Mutations in an antibody Fv designed against a CENP-V/GFA domain-containing protein

The target was a bacterial CENP-V/GFA domain-containing protein: MNVKYSGQCLCGEISYSVDIEPMFTGNCHCKDCQRSSGSAFIPAMIFPEKNVAVSGEVKYFESQADSGHMHKRGFCPNCGSQLFARFSNMPGVLGIKAGTLDDSSNYVPKLDFHVGSAAPWDFMNPDLPKKKGSAQS

The starting Fv had heavy (H:) and light (L:) chains, each numbered sequentially: VH: QVQLVQSGAEVKKPGSSVKVSCKASGYIFGVPFIHWVRQAPGQGLEWMGVILIVFGSADYNQRFKGRVTITADESTSTAYMELSSLRSEDTAVYYCAREDPDEVALAYWGQGTLVTVSS VL: DIVMTQTPLSLSVTPGQPASISCRSSRSLVQIDGDSLLHWYLQKPGQSPQLLIYKASNRFIGVPDRFSGSGSGTDFTLKISRVEAEDVGVYYCSQSRTLPVTFGQGTKLEIK

Co-folded model of the target and the binder:
Amino acid sequence: MNVKYSGQCLCGEISYSVDIEPMFTGNCHCKDCQRSSGSAFIPAMIFPEKNVAVSGEVKYFESQADSGHMHKRGFCPNCGSQLFARFSNMPGVLGIKAGTLDDSSNYVPKLDFHVGSAAPWDFMNPDLPKKKGSAQS
Amino acid sequence: QVQLVQSGAEVKKPGSSVKVSCKASGYIFGVPFIHWVRQAPGQGLEWMGVILIVFGSADYNQRFKGRVTITADESTSTAYMELSSLRSEDTAVYYCAREDPDEVALAYWGQGTLVTVSS
Amino acid sequence: DIVMTQTPLSLSVTPGQPASISCRSSRSLVQIDGDSLLHWYLQKPGQSPQLLIYKASNRFIGVPDRFSGSGSGTDFTLKISRVEAEDVGVYYCSQSRTLPVTFGQGTKLEIK
């Protein structure tokens, strides 16, 4: 078993390990990501769920995305750290918030998306491609 | 009823390219991965690659290194596989198949597209 | 790449008798959470492959209960308790643990 990435919540009660490179990486600047994180954006890594092992009890908050699909945000009920995302339009796919990585240098974003919703104080790397809406817009 | 309907058979010359389509019909909502698998006459199954449709992100079998391009158009529920620099050894039936999250397996297959490469 | 080795490569069976097909992988197929990502497919003559067994031992919907799968890690077996005429075709094991997805060479089952 070849662990490539690991991470945890603030209190350490939830941890994860991953044995594959992500299928997608990007920074999501949408309003839901701003509100749920209390931050300018969510640094997202997308993996097949079969390649991620999770330890600890994750609680999920479900909301409807602008697209009409359901979005579940996984967090630690003890410390509040947001770690995961699940999507009704991508069953079997798990999003991991890169701020929870044990080694933050493992996150290499490929683009910024939903930048049309970005806060005016959201400073972005100008060398990353920008998408006003979704990653494929 | 989930169906994957592929484009029709093709006859190609060596050195040319082929693009096979795979259109989902029926209920395919929420299917993230489409795979491509080929089968030469009288031979076994050979995996070519996979695409994560919502993000357009693909991974390829390195055996095909640079000759295979897999794309998708989410608005039409269609995946495409393009194979370039065709050789006679590329004569095969090309299948698309849907990976279902519960099974983590290729649960539904297209009907296959015969591609014949001859001079 | 994970190499999948099937035995036998050909099998001739009298109707009503059992059949057994073995599959061995060059590396463990256990995913991080414990399941073995080994699957069995049947390709009937002139047809696309169809899923029979997923994750070593689970029958896919609509598959008769005379089909069963067993094993974990690197050694797996598909059993047919009573072979019927409709079971003719080529059986493939496959792993989805690691890309590239790989298949065994296939086992051709014929009625004697």

All structures and outcomes here are computational predictions, and none was checked by experiment.

The first mutant, H:Glu103→Lys, reversed the charge of a CDR-H3 residue that had no stable contact with the target. Predicted affinity rose, and the mutant became the running best. The lysine made no lasting contact either, while target Lys50 lost its salt bridge to H:Glu99 and its packing with L:Leu37. The contacts did not explain the gain.

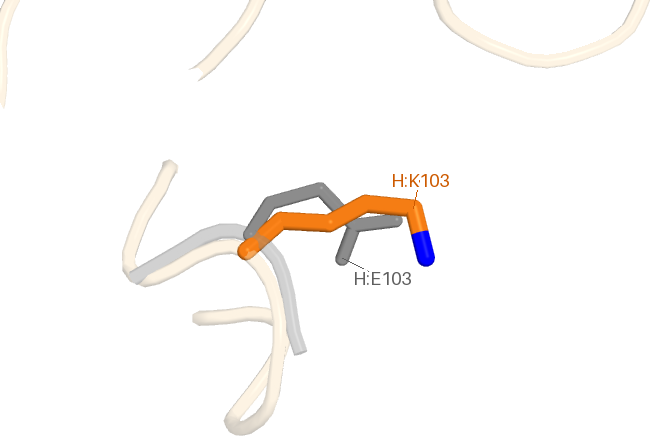
H:Glu103→Lys, with the old side chain gray and the new one orange; target residues, blue in the close-ups, are too distant to appear here. In every panel, a dashed line is a polar contact in that particular model; the discussion ignores those that don't recur across predictions.

In H:Gly56→Asp + L:Pro100→Gln, the CDR-H2 glycine had only grazed target Gln136, and the CDR-L3 proline had no regular partner on the target. The modelled interaction benefited, and both mutations were carried forward. H:Asp56 packed against Gln136, and although L:Gln100 stayed off the target, its neighbour L:Leu99 picked up target Met23. Either the added side chain or a small adjustment of CDR-L3 could have helped.

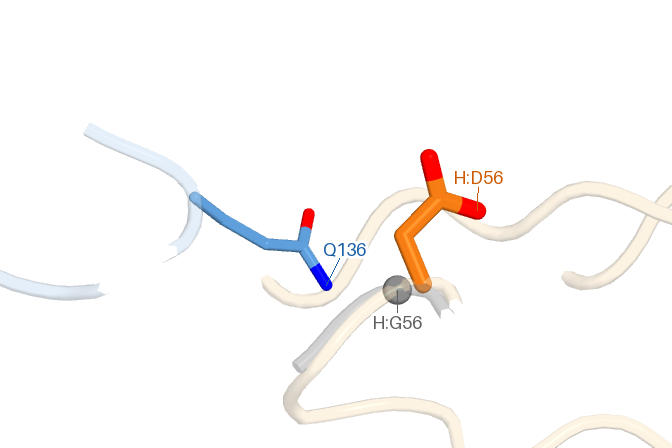
H:Gly56→Asp beside target Gln136.

H:Leu52→Ile + H:Asp56→His changed two CDR-H2 residues, the leucine lying against target Met23 and Ile46 and the aspartate against target Gln136. The pair was predicted to make the Fv a far looser binder than the running best, and was dropped. The complex could not be modelled with confidence. Branching nearer the backbone at H:52 might have spoiled the hydrophobic fit, or the histidine ring might have been awkward beside Gln136.

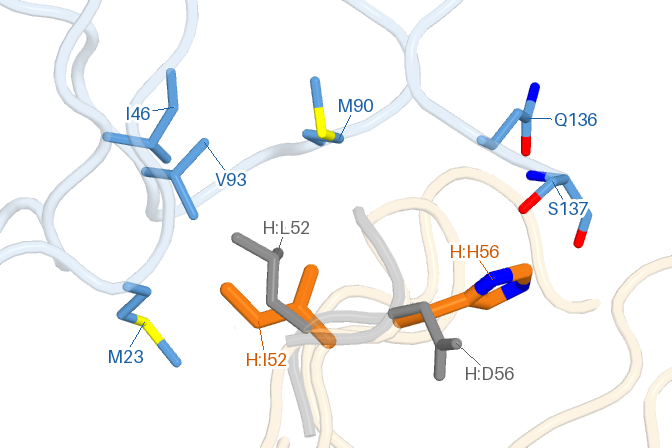
H:Leu52→Ile + H:Asp56→His with target Met23, Ile46, Met90, Val93 and Gln136.

Next came H:Phe33→Tyr + L:Leu37→Ile + L:Leu99→Trp. H:Phe33 in CDR-H1 had rested on target Pro48 and Val93, and L:Leu99 in CDR-L3 on target Ile20 and Met23, while L:Leu37 in CDR-L1 no longer had a steady contact. For predicted binding, the combination was beneficial, and it became the running best. L:Trp99 kept the leucine's partners, reached Pro48 and hydrogen-bonded to the backbone of target Glu21. H:Tyr33 lay on Met23 and Val93, and L:Ile37 remained out of contact. Elsewhere H:Val50, H:Phe55 and H:Ser57 gained packing on target Met23, Phe113 and Phe24 respectively, whereas H:Val54 and L:Ser96 lost backbone hydrogen bonds and H:Pro32 left target Pro91. Tryptophan's broad ring and NH donor offered a plausible explanation, but none of these mutations was tried alone.

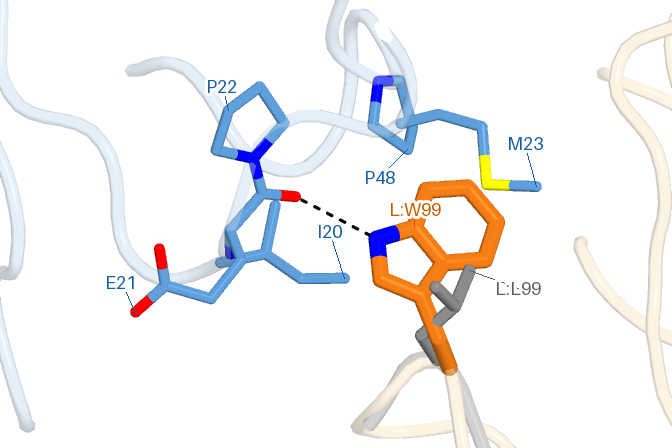
L:Leu99→Trp with target Ile20, Glu21, Pro22, Met23 and Pro48, the old binder superposed on the new pose.

H:Ser57→Arg replaced a CDR-H2 serine that hydrogen-bonded to the backbone of target Met23 and touched target Phe24. Much weaker binding was computed, and the serine stayed. No reliable binding geometry emerged. A small hydroxyl can sit close to a backbone, where a long, charged arginine probably had no room.

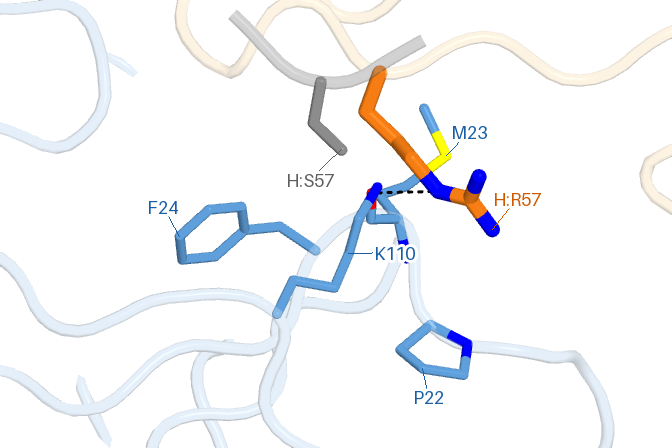
H:Ser57→Arg with target Pro22, Met23, Phe24 and Lys110.

L:Gln31→Asn + L:Ile32→Leu + L:Trp99→Leu altered CDR-L1 and removed the tryptophan from its site at target Ile20, Glu21, Met23 and Pro48. L:Gln31 had packed against and hydrogen-bonded to target Lys50 and Asn51. L:Ile32 had nestled among target Met1, Ser17, Val18, Asp19, Asn51 and Ala53, with a backbone hydrogen bond to Asp19. The mutant lost predicted affinity and was not kept. The shorter L:Asn31 retained only the bond to the Lys50 backbone, L:Leu32 lost Met1, Asn51 and the Asp19 bond, and L:Leu99 gave up Pro48 and Glu21. Contacts thinned at every mutated site, so each may have contributed.

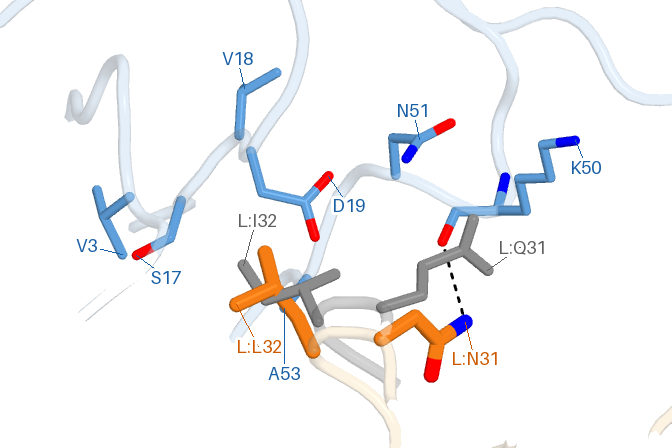
L:Gln31→Asn + L:Ile32→Leu with target Ser17, Val18, Asp19, Lys50, Asn51 and Ala53.

H:Tyr33→Phe + L:Ile32→Lys took the hydroxyl off the ring lying on target Met23 and Val93, and put a charge in the isoleucine's niche around target Val18 and Ala53. The predicted interaction suffered badly, leaving the running best unchanged. H:Phe33 kept the tyrosine's partners. L:Lys32 touched target Met1, Val52 and Ala53 and bonded to the Val52 backbone, but lost the stretch from Ser17 to Asp19, and L:Gln31 lost its bond to target Lys50. The lysine therefore seemed the likelier cause, though it was not tested alone.

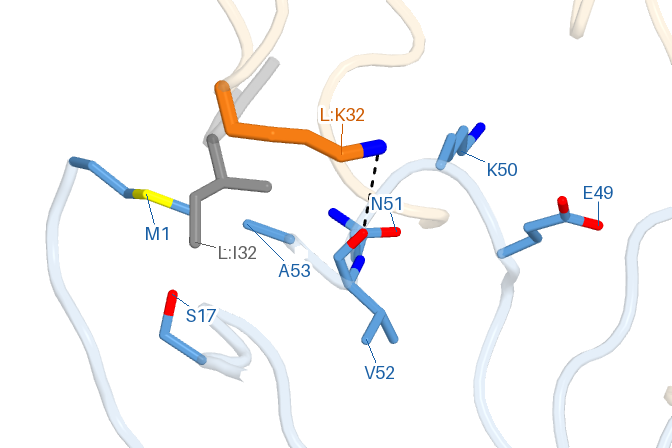
L:Ile32→Lys with target Met1, Ser17, Lys50, Asn51, Val52 and Ala53.

H:Ile51→Tyr enlarged a CDR-H2 residue that only brushed target Met23. This was expected to give a much looser binder than the running best, and the isoleucine was retained. The Fv could not be placed reliably on the target. This position usually faces into the antibody domain, so the bulky ring may have distorted the loop from beneath.

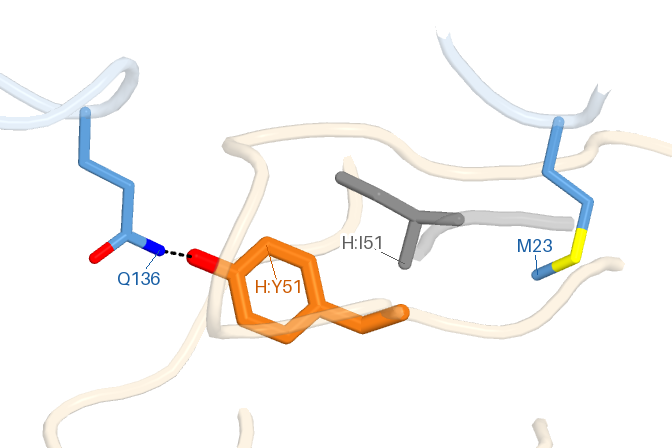
H:Ile51→Tyr with target Met23 and Gln136.

In H:Phe55→Trp + L:Trp99→Leu, the CDR-H2 phenylalanine had occupied a hydrophobic pocket of target Phe24, Ile46, Met90, Phe113 and Ala135, and the tryptophan had spanned target Ile20, Glu21, Met23 and Pro48. As far as modelled binding went, the pair was severely detrimental and was discarded. There was no trustworthy complex to inspect. L:Leu99 had been compatible with a defined interface in earlier designs, which suggested crowding by H:Trp55 as the greater problem.

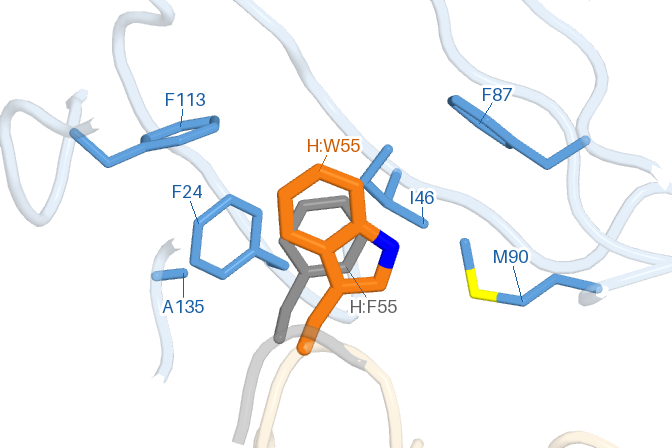
H:Phe55→Trp with target Phe24, Ile46, Phe87, Met90, Phe113 and Ala135.

H:Phe55→Trp + L:Gln31→Asp combined the same pocket mutation with a shorter, acidic replacement for the glutamine that held target Lys50 and Asn51. Computed binding was far weaker, and neither mutation was kept. Again the binding geometry was unresolved. Since both mutants shared H:Trp55, the pocket was probably too tight for an indole, although each carried another potentially costly mutation.

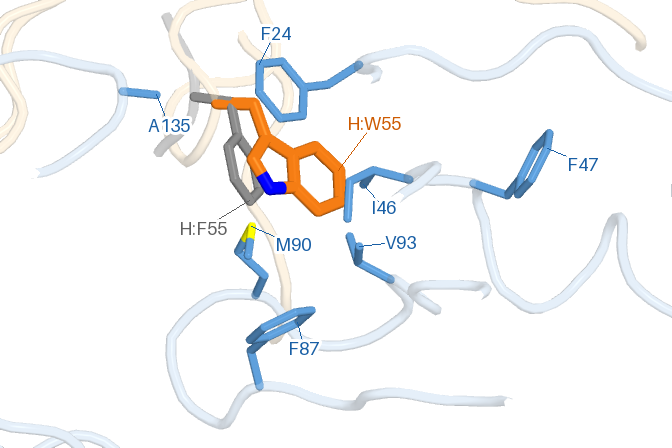
H:Phe55→Trp, overlaid on the earlier design's pose, with target Phe24, Ile46, Phe87, Met90 and Ala135.

H:Tyr33→Glu put an acid in place of the ring covering target Met23 and Val93. Predicted affinity fell sharply, so the tyrosine remained. No dependable pose was found. A carboxylate is costly to bury, and it probably could not stand in for an aromatic ring against these nonpolar side chains.

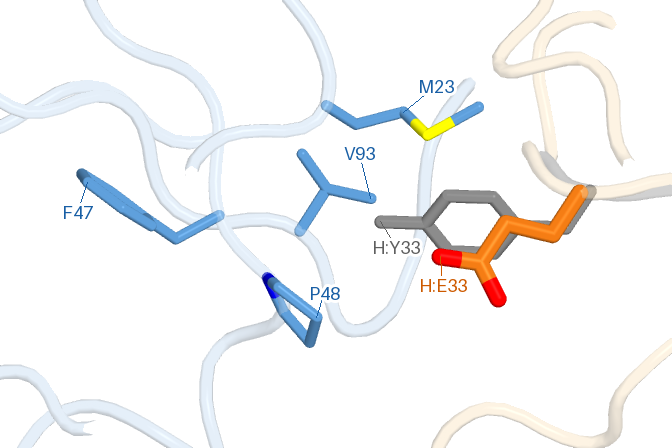
H:Tyr33→Glu, overlaid on the earlier design's pose, with target Met23, Phe47, Pro48 and Val93.

H:Gly30→Thr added a side chain where CDR-H1 skimmed target Asn89 and Pro91. The modelled interaction was essentially unaffected, and the running best stood. The threonine did settle against Pro91, but a small contact at the rim apparently added little.

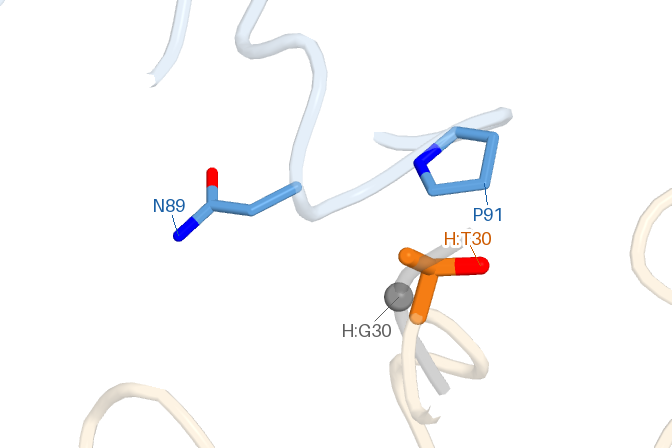
H:Gly30→Thr beside target Asn89 and Pro91.

H:Tyr33→Lys + H:Asp59→Ser changed two residues flanking target Met23, the CDR-H2 aspartate and the tyrosine that also touched target Val93. The result was a predicted looser binder than the running best, and it was set aside. H:Lys33 scarcely reached Met23, and H:Ser59 had no stable contact. H:Phe29 and H:Val31 gained packing, but H:Pro32, H:Val50 and H:Leu52 each lost some. Poorer coverage of the hydrophobic patch around Met23 was a likely cause.

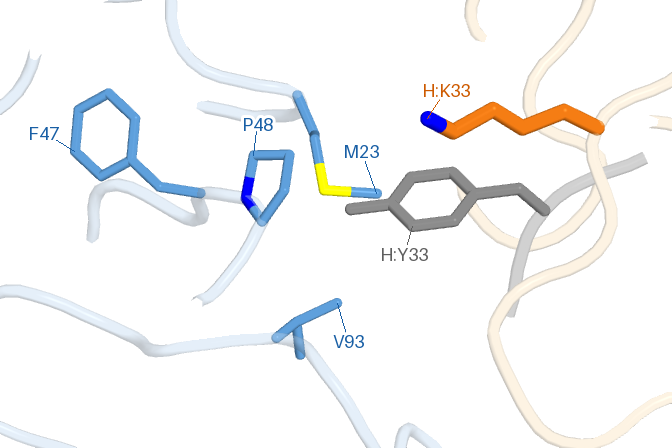
H:Tyr33→Lys with target Met23, Phe47, Pro48 and Val93.

H:Tyr33→Phe + L:Gln31→Glu + L:Ile32→Phe replaced the tyrosine on target Met23 and Val93, the glutamine on target Lys50 and Asn51, and the isoleucine in the adjoining niche. For predicted binding, this was detrimental, and it was not adopted. H:Phe33 again kept its partners, but L:Glu31 lost the glutamine's hydrogen bonds and hardly met Lys50 despite their opposite charges. L:Phe32 gained target Val52 but lost Ser17, Val18 and the bond to Asp19, and L:Arg97 lost its bond to the Asp19 backbone. The losses pointed to a poorer CDR-L1 fit without singling out one mutation.

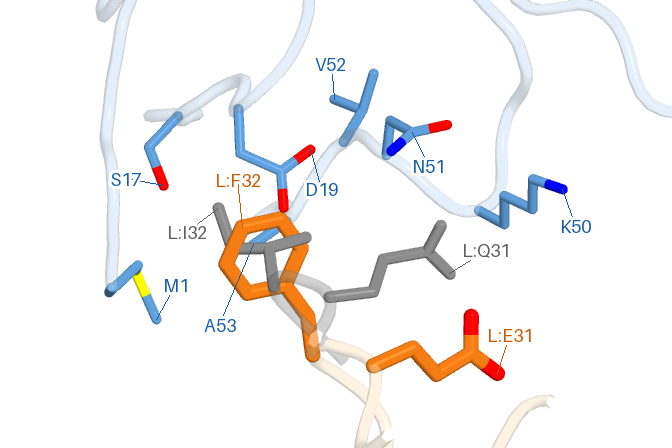
L:Gln31→Glu + L:Ile32→Phe with target Met1, Ser17, Asp19, Lys50, Asn51, Val52 and Ala53.

The best design overall carried H:Phe33→Tyr + H:Gly56→Asp + H:Glu103→Lys + L:Leu37→Ile + L:Leu99→Trp + L:Pro100→Gln. Its interface was modelled with confidence, and it was predicted to bind far better than the starting Fv.

Its sequence was: VH: QVQLVQSGAEVKKPGSSVKVSCKASGYIFGVPYIHWVRQAPGQGLEWMGVILIVFDSADYNQRFKGRVTITADESTSTAYMELSSLRSEDTAVYYCAREDPDKVALAYWGQGTLVTVSS VL: DIVMTQTPLSLSVTPGQPASISCRSSRSLVQIDGDSILHWYLQKPGQSPQLLIYKASNRFIGVPDRFSGSGSGTDFTLKISRVEAEDVGVYYCSQSRTWQVTFGQGTKLEIK

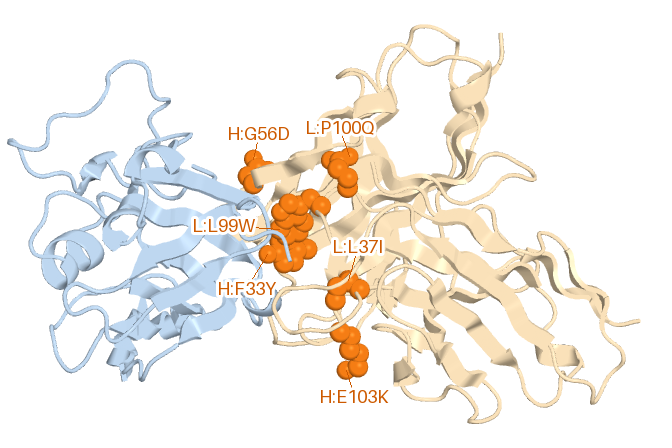
The whole final complex, with the target pale blue, the binder pale orange and side chains that differ from the start as orange spheres.

The predictions favored a binder that covered the target's hydrophobic surface around Met23 with well-sized side chains: phenylalanine at H:55 in the pocket lined by Phe24, Ile46 and Met90, leucine at H:52, an aromatic ring at H:33 over Val93, and tryptophan at L:99 reaching Pro48 and the Glu21 backbone. Around these they favored a small serine at H:57 against the target backbone, aspartate at H:56 by target Gln136, glutamine at L:31 for target Lys50 and Asn51, and isoleucine at L:32 beside target Asp19, which also formed a salt bridge with the unmutated L:Arg97. They disfavored charge at H:33 or L:32, extra bulk at H:51, H:55 or H:57, and even conservative-looking swaps at L:31 and L:32. Only the penalties for H:Glu33, H:Tyr51 and H:Arg57 came from single mutations; the other preferences were inferred from combinations.